# Editing a minibinder against a DUF3622 domain-containing protein

The target was a DUF3622 domain-containing protein, or possibly one domain of it. Its binding site spanned strands, a loop and a long helix, with many arginines and lysines surrounding a few nonpolar side chains.

Target sequence: MSENKKFTIRLTEKRNGWSAEIIRQVTSRRTVVSKREMGFESQELAQAWADKELAGFIENQAKRNERKAEARAAKAAAAVVSEE

Starting minibinder, 93 residues: SKEEEVLASVYRQLERAVEKFHNGEEVDAKEFLKLAKIFAKLRKEIRKVVIKMLRREGRYASFDIPEVADLKLEVMGNDIEEIVEDIEDEANN

Structure prediction before any mutation:
């Protein structure tokens, strides 16, 4: 995933420990928090969690996109068959 | 109360659906949209339930709990928006 521009990581030190957030770019001007975990004992632990979660988000987005592409292909194939 | 138990169930069902979605699993579109509508309409009431859940859990200091609840509801709203967008995209294929 060399050019993932849709998801980013944000780490914030809070009173009760580190917070980690996965940020999703909705539009060119709008981002939202897609996942948040709080209370990490260190920045390193928060970063490790965020790295793992980001990788999962990217992989699962790819799986959803593949499933949608297969559905579109199946729909198109079904439409051709019904014309015969 | 019974009303609070129903809203707690709605929130937990939304959490499970969001987890499935983020794991790449399919989410029941009709059931999810029903839960999403309840969340949008009754967000303030659900906030009260989430606050009670957090107090019972005991993980956070009492004065932090309202902020934690708001942060959790923010994420839930964002996740719902993402999943609804995905459902609508599938419908328009």
């Amino acid at each position: 995933m060399s050019e993932n521009k849709k998801f980013t990581i944000r780490l914030t030190e809070k009173r009760n420990g580190w917070s980690a957030e996965i940020i999703r770019q909705v539009t060119s001007r709008r981002t939202v928090v897609s996942k948040r975990e709080m209370g990490f004992e260190s920045q390193e632990l928060a970063q490790a969690w965020a790295d793992k979660e980001l990788a999962g988000f990217i992989e699962n987005q790819a799986k959803r996109n593949e499933r949608k592409a297969e559905a579109r292909a199946a729909k198109a194939a079904a439409a051709v068959v019904s014309e015969e | 109360s019974k009303e609070e138990e129903v809203l707690a169930s709605v929130y937990r069902q939304l959490e499970r659906a969001v987890e499935k979605f983020h794991n790449g699993e399919e989410v029941d579109a009709k059931e999810f949209l029903k839960l999403a509508k309840i969340f949008a309409k009754l967000r303030k009431e659900i906030r009260k339930v989430v606050i009670k859940m957090l107090r019972r859990e005991g993980r956070y200091a009492s004065f932090d709990i309202p902020e934690v609840a708001d942060l959790k509801l923010e994420v839930m709203g964002n996740d719902i928006e993402e999943i609804v967008e995905d459902i609508e995209d599938e419908a328009n294929n």

Every structure here was predicted, and every binding outcome was computed from those structures rather than measured.

At the start, binder helix 3 ran across the target's strands and reached its helix. The end of binder helix 1 also met that helix, while a binder loop lay beside target R15, N16, E37 and M38. Each step edited the best design so far, called the reference, and was compared with it.

## Step 1: F21->D

The F21->D variant was predicted to bind far worse. In binder helix 1, F21 had rested against target R64 and hydrogen-bonded to it through the backbone. The variant could not be placed reliably on the target. Although aspartate complements arginine in charge, it probably could not replace the ring's broad surface.

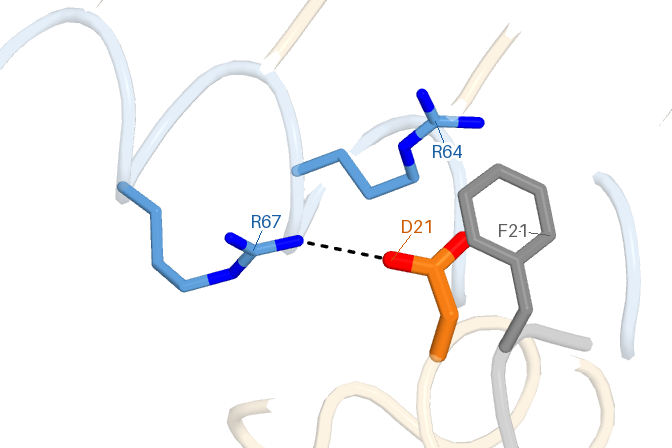
F21->D near target R64 and R67, with the old side chain gray, the new one orange and target residues blue. Here and below, any dashes link polar atoms that lie close in one sampled model; some don't hold up in repeat predictions, and the text doesn't count them.

## Step 2: Y60->F and F63->Y

Together, Y60->F and F63->Y greatly improved predicted binding, and the variant became the reference. Both binder loop residues had only grazed the target. Now F60 settled against target M38 and Y63 against target R15, while binder E67 gained a salt bridge to target K14. Removing a hydroxyl may have suited the nonpolar methionine, and adding one the polar arginine, but neither edit was tested alone.

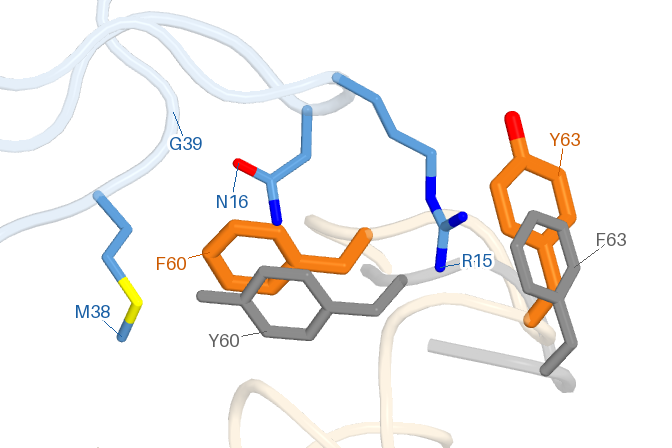
Y60->F and F63->Y beside target R15, N16, M38 and G39.

## Step 3: E82->D and E90->A

With E82->D and E90->A included, the binder was expected to fall far short of the reference. In binder helix 3, D82 kept the salt bridge to target R24 but lost glutamate's packing against it. A90 gave up a faint contact with target K68. Shorter reach and reduced negative charge were both plausible costs.

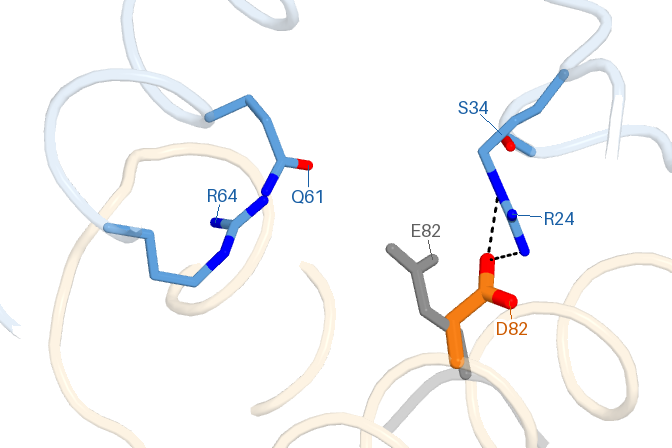
E82->D among target R24, S34, Q61 and R64.

## Step 4: F21->N and E82->M

Due to F21->N and E82->M, the modelled interaction was severely undermined. Binder N21 retained the backbone hydrogen bond to target R64 without the ring's packing. Binder M82 still lay against target R24 but could not form a salt bridge. Elsewhere, binder E19 gained a salt bridge to target K35, and binder E26 lost one to target R67. The result fitted step 1, though the two edits could not be separated.

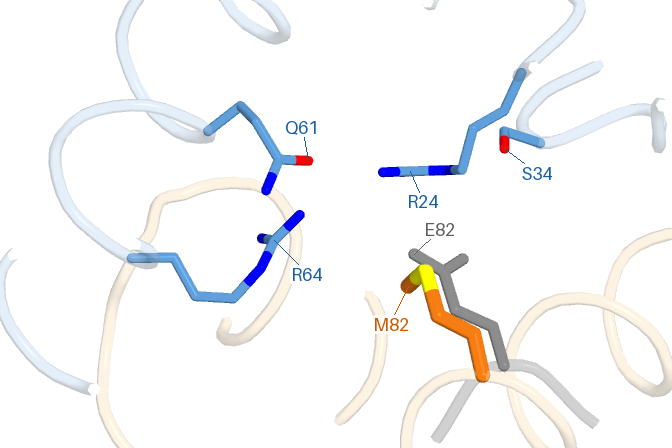
E82->M with target R24, S34, Q61 and R64.

## Step 5: N23->Y and N93->E

The variant carrying N23->Y and N93->E bound far worse in the prediction. Binder N23 had brushed target N60, and the terminal N93 had made a backbone hydrogen bond to target K75. No dependable arrangement of the complex emerged, and these modest contacts did not explain so large a loss.

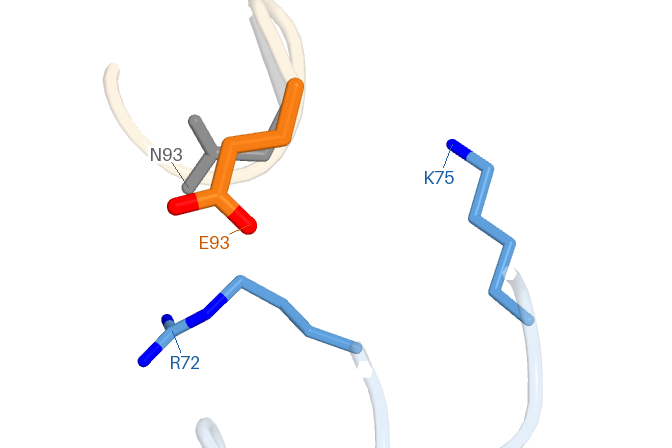
N93->E near target R72 and K75.

## Step 6: L71->Q and V75->I

L71->Q with V75->I sharply weakened computed binding. In binder helix 3, Q71 still leaned on target R36 but lost leucine's backbone hydrogen bond to it and its contact with target M38. I75 met target V33 and R36 as valine had. Binder Y63 also left target R15, and binder E67 lost its salt bridge to target K14. This pattern suggested that polar glutamine was the costlier edit, without proving it.

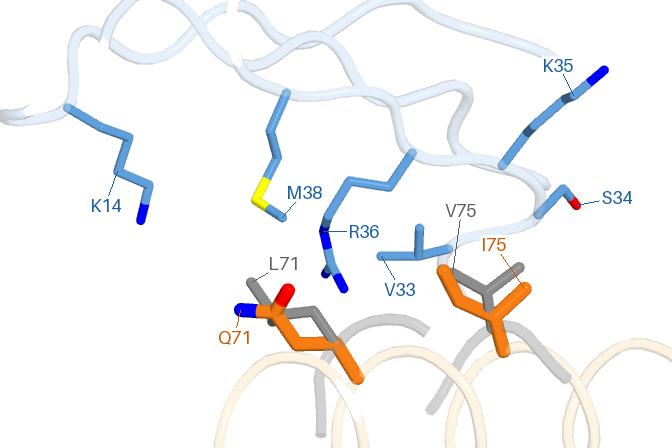
L71->Q and V75->I alongside target K14, V33, R36 and M38.

## Step 7: H22->V

As long as it carried H22->V, the binder was predicted to trail far behind the reference. Binder H22 had lain against target F57 and made a backbone hydrogen bond to target N60. With valine, the binder's placement became uncertain. A short, branched side chain probably could not reproduce the ring contact, and valine is also less comfortable in a helix.

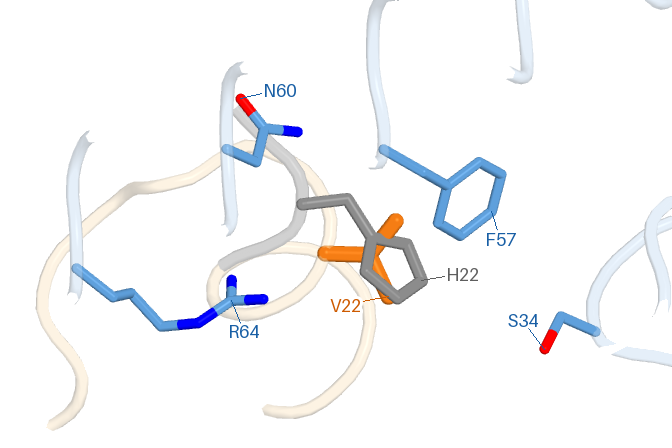
H22->V near target S34, F57, N60 and R64.

## Step 8: V75->Y and D86->W

Owing to V75->Y and D86->W, the predicted interaction was much weaker. Binder V75 had nestled against target V33 and R36, while binder D86 had formed a salt bridge with target K68. The variant had no trustworthy bound structure. Crowding against the strands, loss of the charge pair, or both could have been responsible.

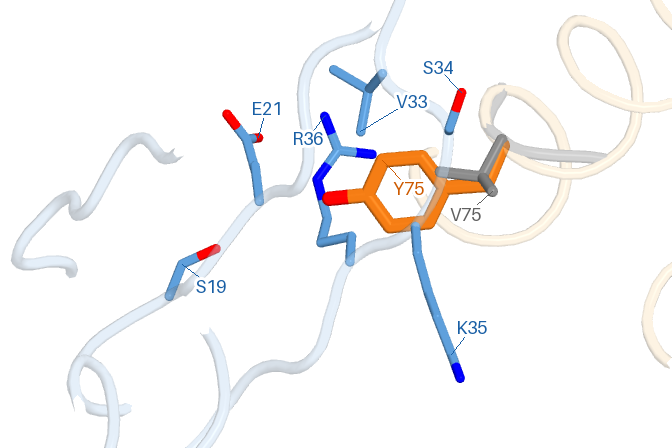
V75->Y, with the variant laid onto the earlier design's pose, near target V33, S34, K35 and R36.

## Step 9: V68->H and E74->Y

The variant with V68->H and E74->Y was computed to bind far worse. In helix 3, binder V68 had made nonpolar contact with target M38, and binder E74 a salt bridge with target R36. The new contacts could not be established, but the likely problems were added polarity beside methionine and lost charge beside arginine.

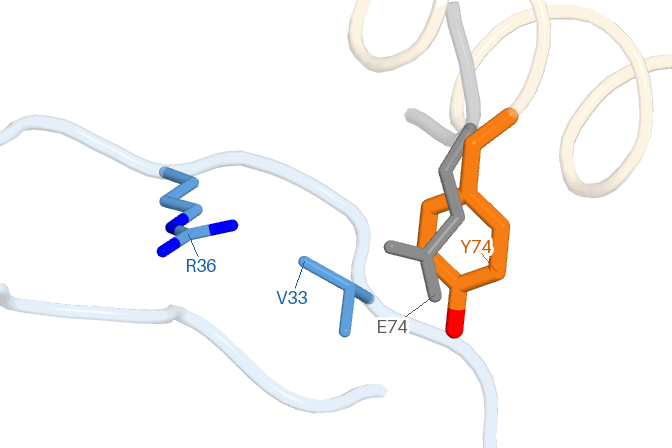
E74->Y beside target V33 and R36.

## Step 10: V75->S and D79->S

V75->S and D79->S weakened predicted binding. Binder S75 only skimmed target V33, S34 and R36, whereas S79 turned a faint contact with target S34 into a hydrogen bond to its backbone. Binder E19 gained a salt bridge to target K35, and binder G24 lost a backbone hydrogen bond to target R67. The new polar contacts apparently did not make up for the losses, including valine's packing.

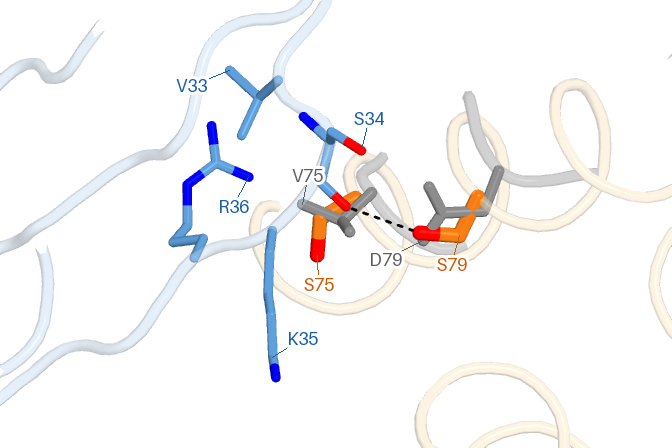
V75->S and D79->S along target V33, S34, K35 and R36.

## Step 11: F60->E and Y63->F

With F60->E and Y63->F present, the binder was expected to underperform the reference. Binder E60 lost hold of target M38, and the ring at 63 moved from target R15 to N16 and M38. Binder S62 gained a backbone hydrogen bond to target N16. However, binder R59 lost its hydrogen bond to the M38 backbone, and binder D64 and E67 lost salt bridges to target R15 and K14, respectively. Placing a charge beside methionine may have unsettled the loop.

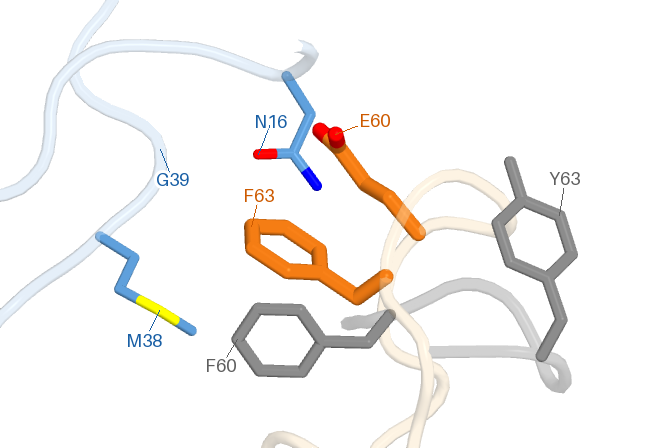
F60->E and Y63->F, with the old binder laid onto the new pose, near target N16, M38 and G39.

## Step 12: E82->W

Due to E82->W, the modelled interaction was reinforced, and this variant replaced the step 2 design as the reference. Binder E82 had engaged only target R24. Tryptophan gave up that salt bridge but stayed against R24 and also reached target F7, S34 and F57. Its broad ring, spanning residues from the strands and the helix, probably buried enough surface to outweigh the lost charge pair.

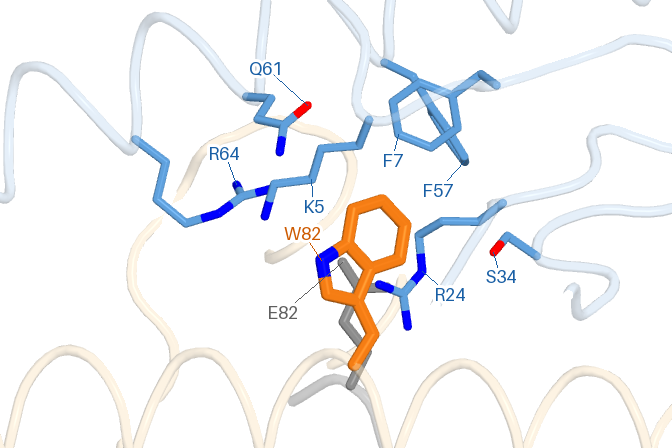
E82->W among target F7, R24, S34, F57 and their neighbours.

## Step 13: S62->G and D79->N

The variant with S62->G and D79->N was predicted to bind better, and both edits were carried forward. In the binder loop, G62 hydrogen-bonded to target N16 through its backbone, replacing serine's bond. In helix 3, N79 bonded to the backbone of target S34, which aspartate had scarcely reached. Glycine's freedom to turn or asparagine's ability to donate a hydrogen bond could have helped, but their shares were unknown.

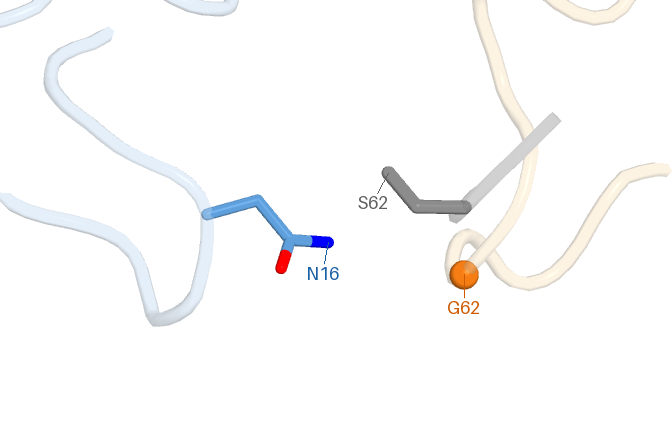
S62->G beside target N16.

## Step 14: N78->M and W82->E

N78->M and W82->E greatly weakened computed binding. Binder M78 lay against target V32 and V33 but lacked asparagine's hydrogen bond to the V33 backbone. Binder E82 recovered the salt bridge to target R24 while losing F7 and F57. The binder shifted, with D89 losing its salt bridge to target K68 and N93 its contacts with target R72 and K75. Reversing step 12 probably explained some of the loss.

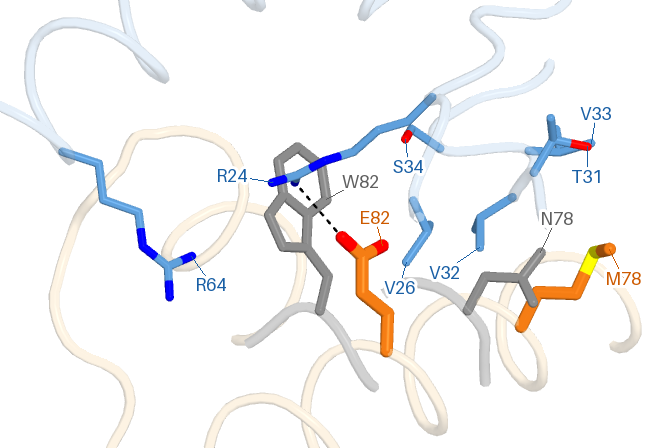
N78->M and W82->E near target R24, V32, V33 and S34.

## Step 15: E19->D and E81->K

Carrying E19->D and E81->K, the binder was expected to perform far below the reference. Binder E19 had formed a salt bridge with target K35, and binder E81 with target R30. No convincing placement was found for the variant. Lysine facing arginine probably introduced repulsion, although the shorter acid at 19 could also have contributed.

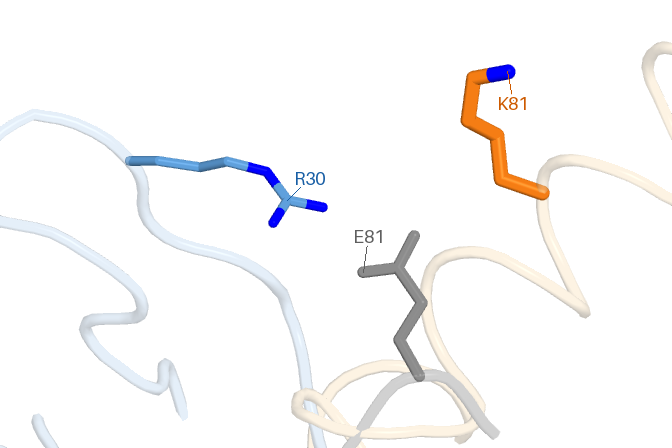
E81->K, with the variant laid onto the earlier design's pose, beside target R30.

## Step 16: E26->Y

Because of E26->Y, the predicted interaction was badly undermined. Binder loop residue E26 had formed a salt bridge with target R67 at the start, but made only glancing contact in the reference. The variant's position on the target was unresolved. Lost attraction to a positive surface was a possible cause, since the direct contact explained little.

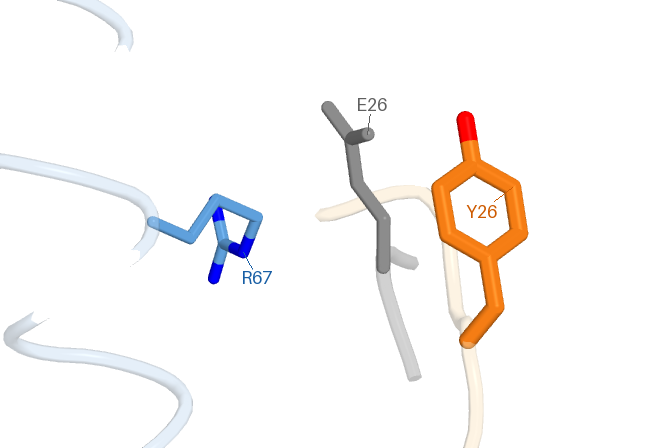
E26->Y, with the variant laid onto the earlier design's pose, beside target R67.

## Step 17: E74->L

The E74->L variant was modelled as binding far worse. Binder E74 had formed a salt bridge with target R36, whereas leucine found no lasting partner. Binder L71 also lost its backbone hydrogen bond to R36, and binder R59 lost its bonds to target E37 and M38. The charge pair therefore seemed to hold neighbouring contacts in place.

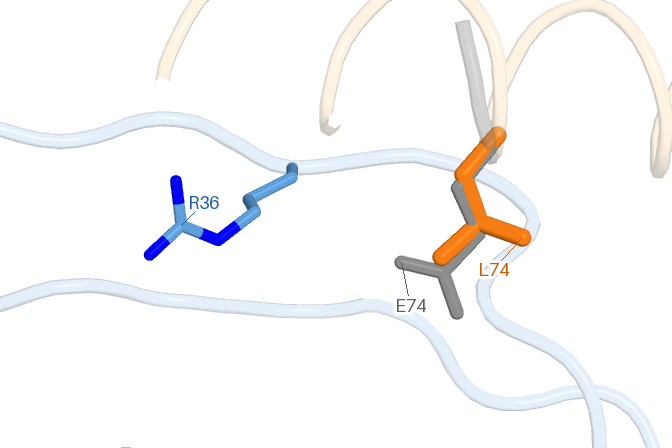
E74->L beside target R36.

## Step 18: I65->V

I65->V had no appreciable effect on predicted binding, and the reference was retained. Neither side chain, at the start of binder helix 3, consistently touched the target, which probably explained why the small trim was tolerated.

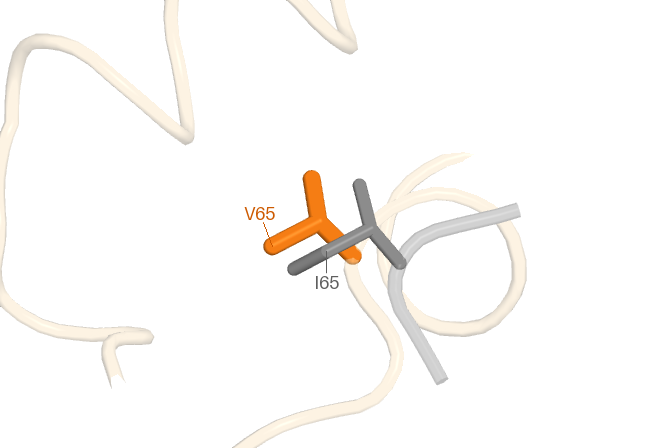
I65->V, with no target residue close enough to be drawn.

## The best design

The step 13 design was the best overall, with far better predicted binding than the start. It carried Y60->F, S62->G, F63->Y, D79->N and E82->W.

Final sequence: SKEEEVLASVYRQLERAVEKFHNGEEVDAKEFLKLAKIFAKLRKEIRKVVIKMLRREGRFAGYDIPEVADLKLEVMGNNIEWIVEDIEDEANN

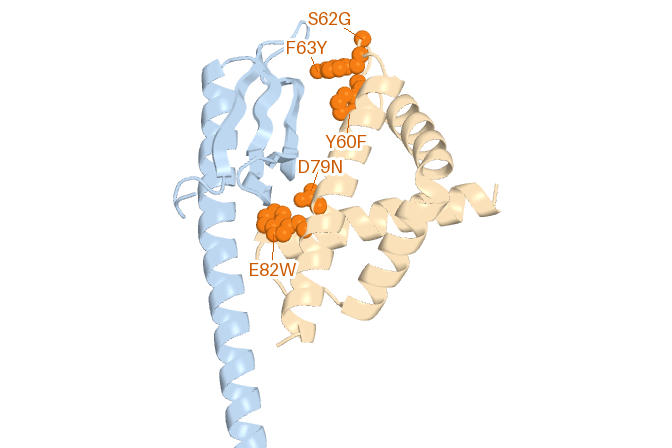
The whole final complex, with the target pale blue, the binder pale orange and side chains that differ from the start as orange spheres.

## What this target wants from a binder

The predictions favored rings and nonpolar side chains at particular binder positions: F21 against target R64, H22 against F57, L71 against R36, V75 against V33 and R36, and W82 across F7, R24 and F57. Single edits supported positions 21, 22 and 82, while the evidence for 71 and 75 came from pairs. In the binder loop, the favored combination was F60 and Y63, both finally against target M38, with G62 bonded to target N16.

Around this packing, the predictions favored acids facing the target's positive residues. Binder E74 opposite target R36 was the clearest case, with less direct support for E19 opposite K35, E81 opposite R30 and D86 opposite K68. Binder asparagines 78 and 79 supplied hydrogen bonds to the target's strand backbone.

The predictions argued against removing the rings at binder positions 21 and 22 or the acids at 26 and 74. Paired edits also cautioned against polar replacements at 60, 68 and 71, departures from valine at 75, and a positive charge at 81. Charge matching alone was an incomplete guide: beside target R24 and R64, an aromatic ring was predicted to serve better than an acid.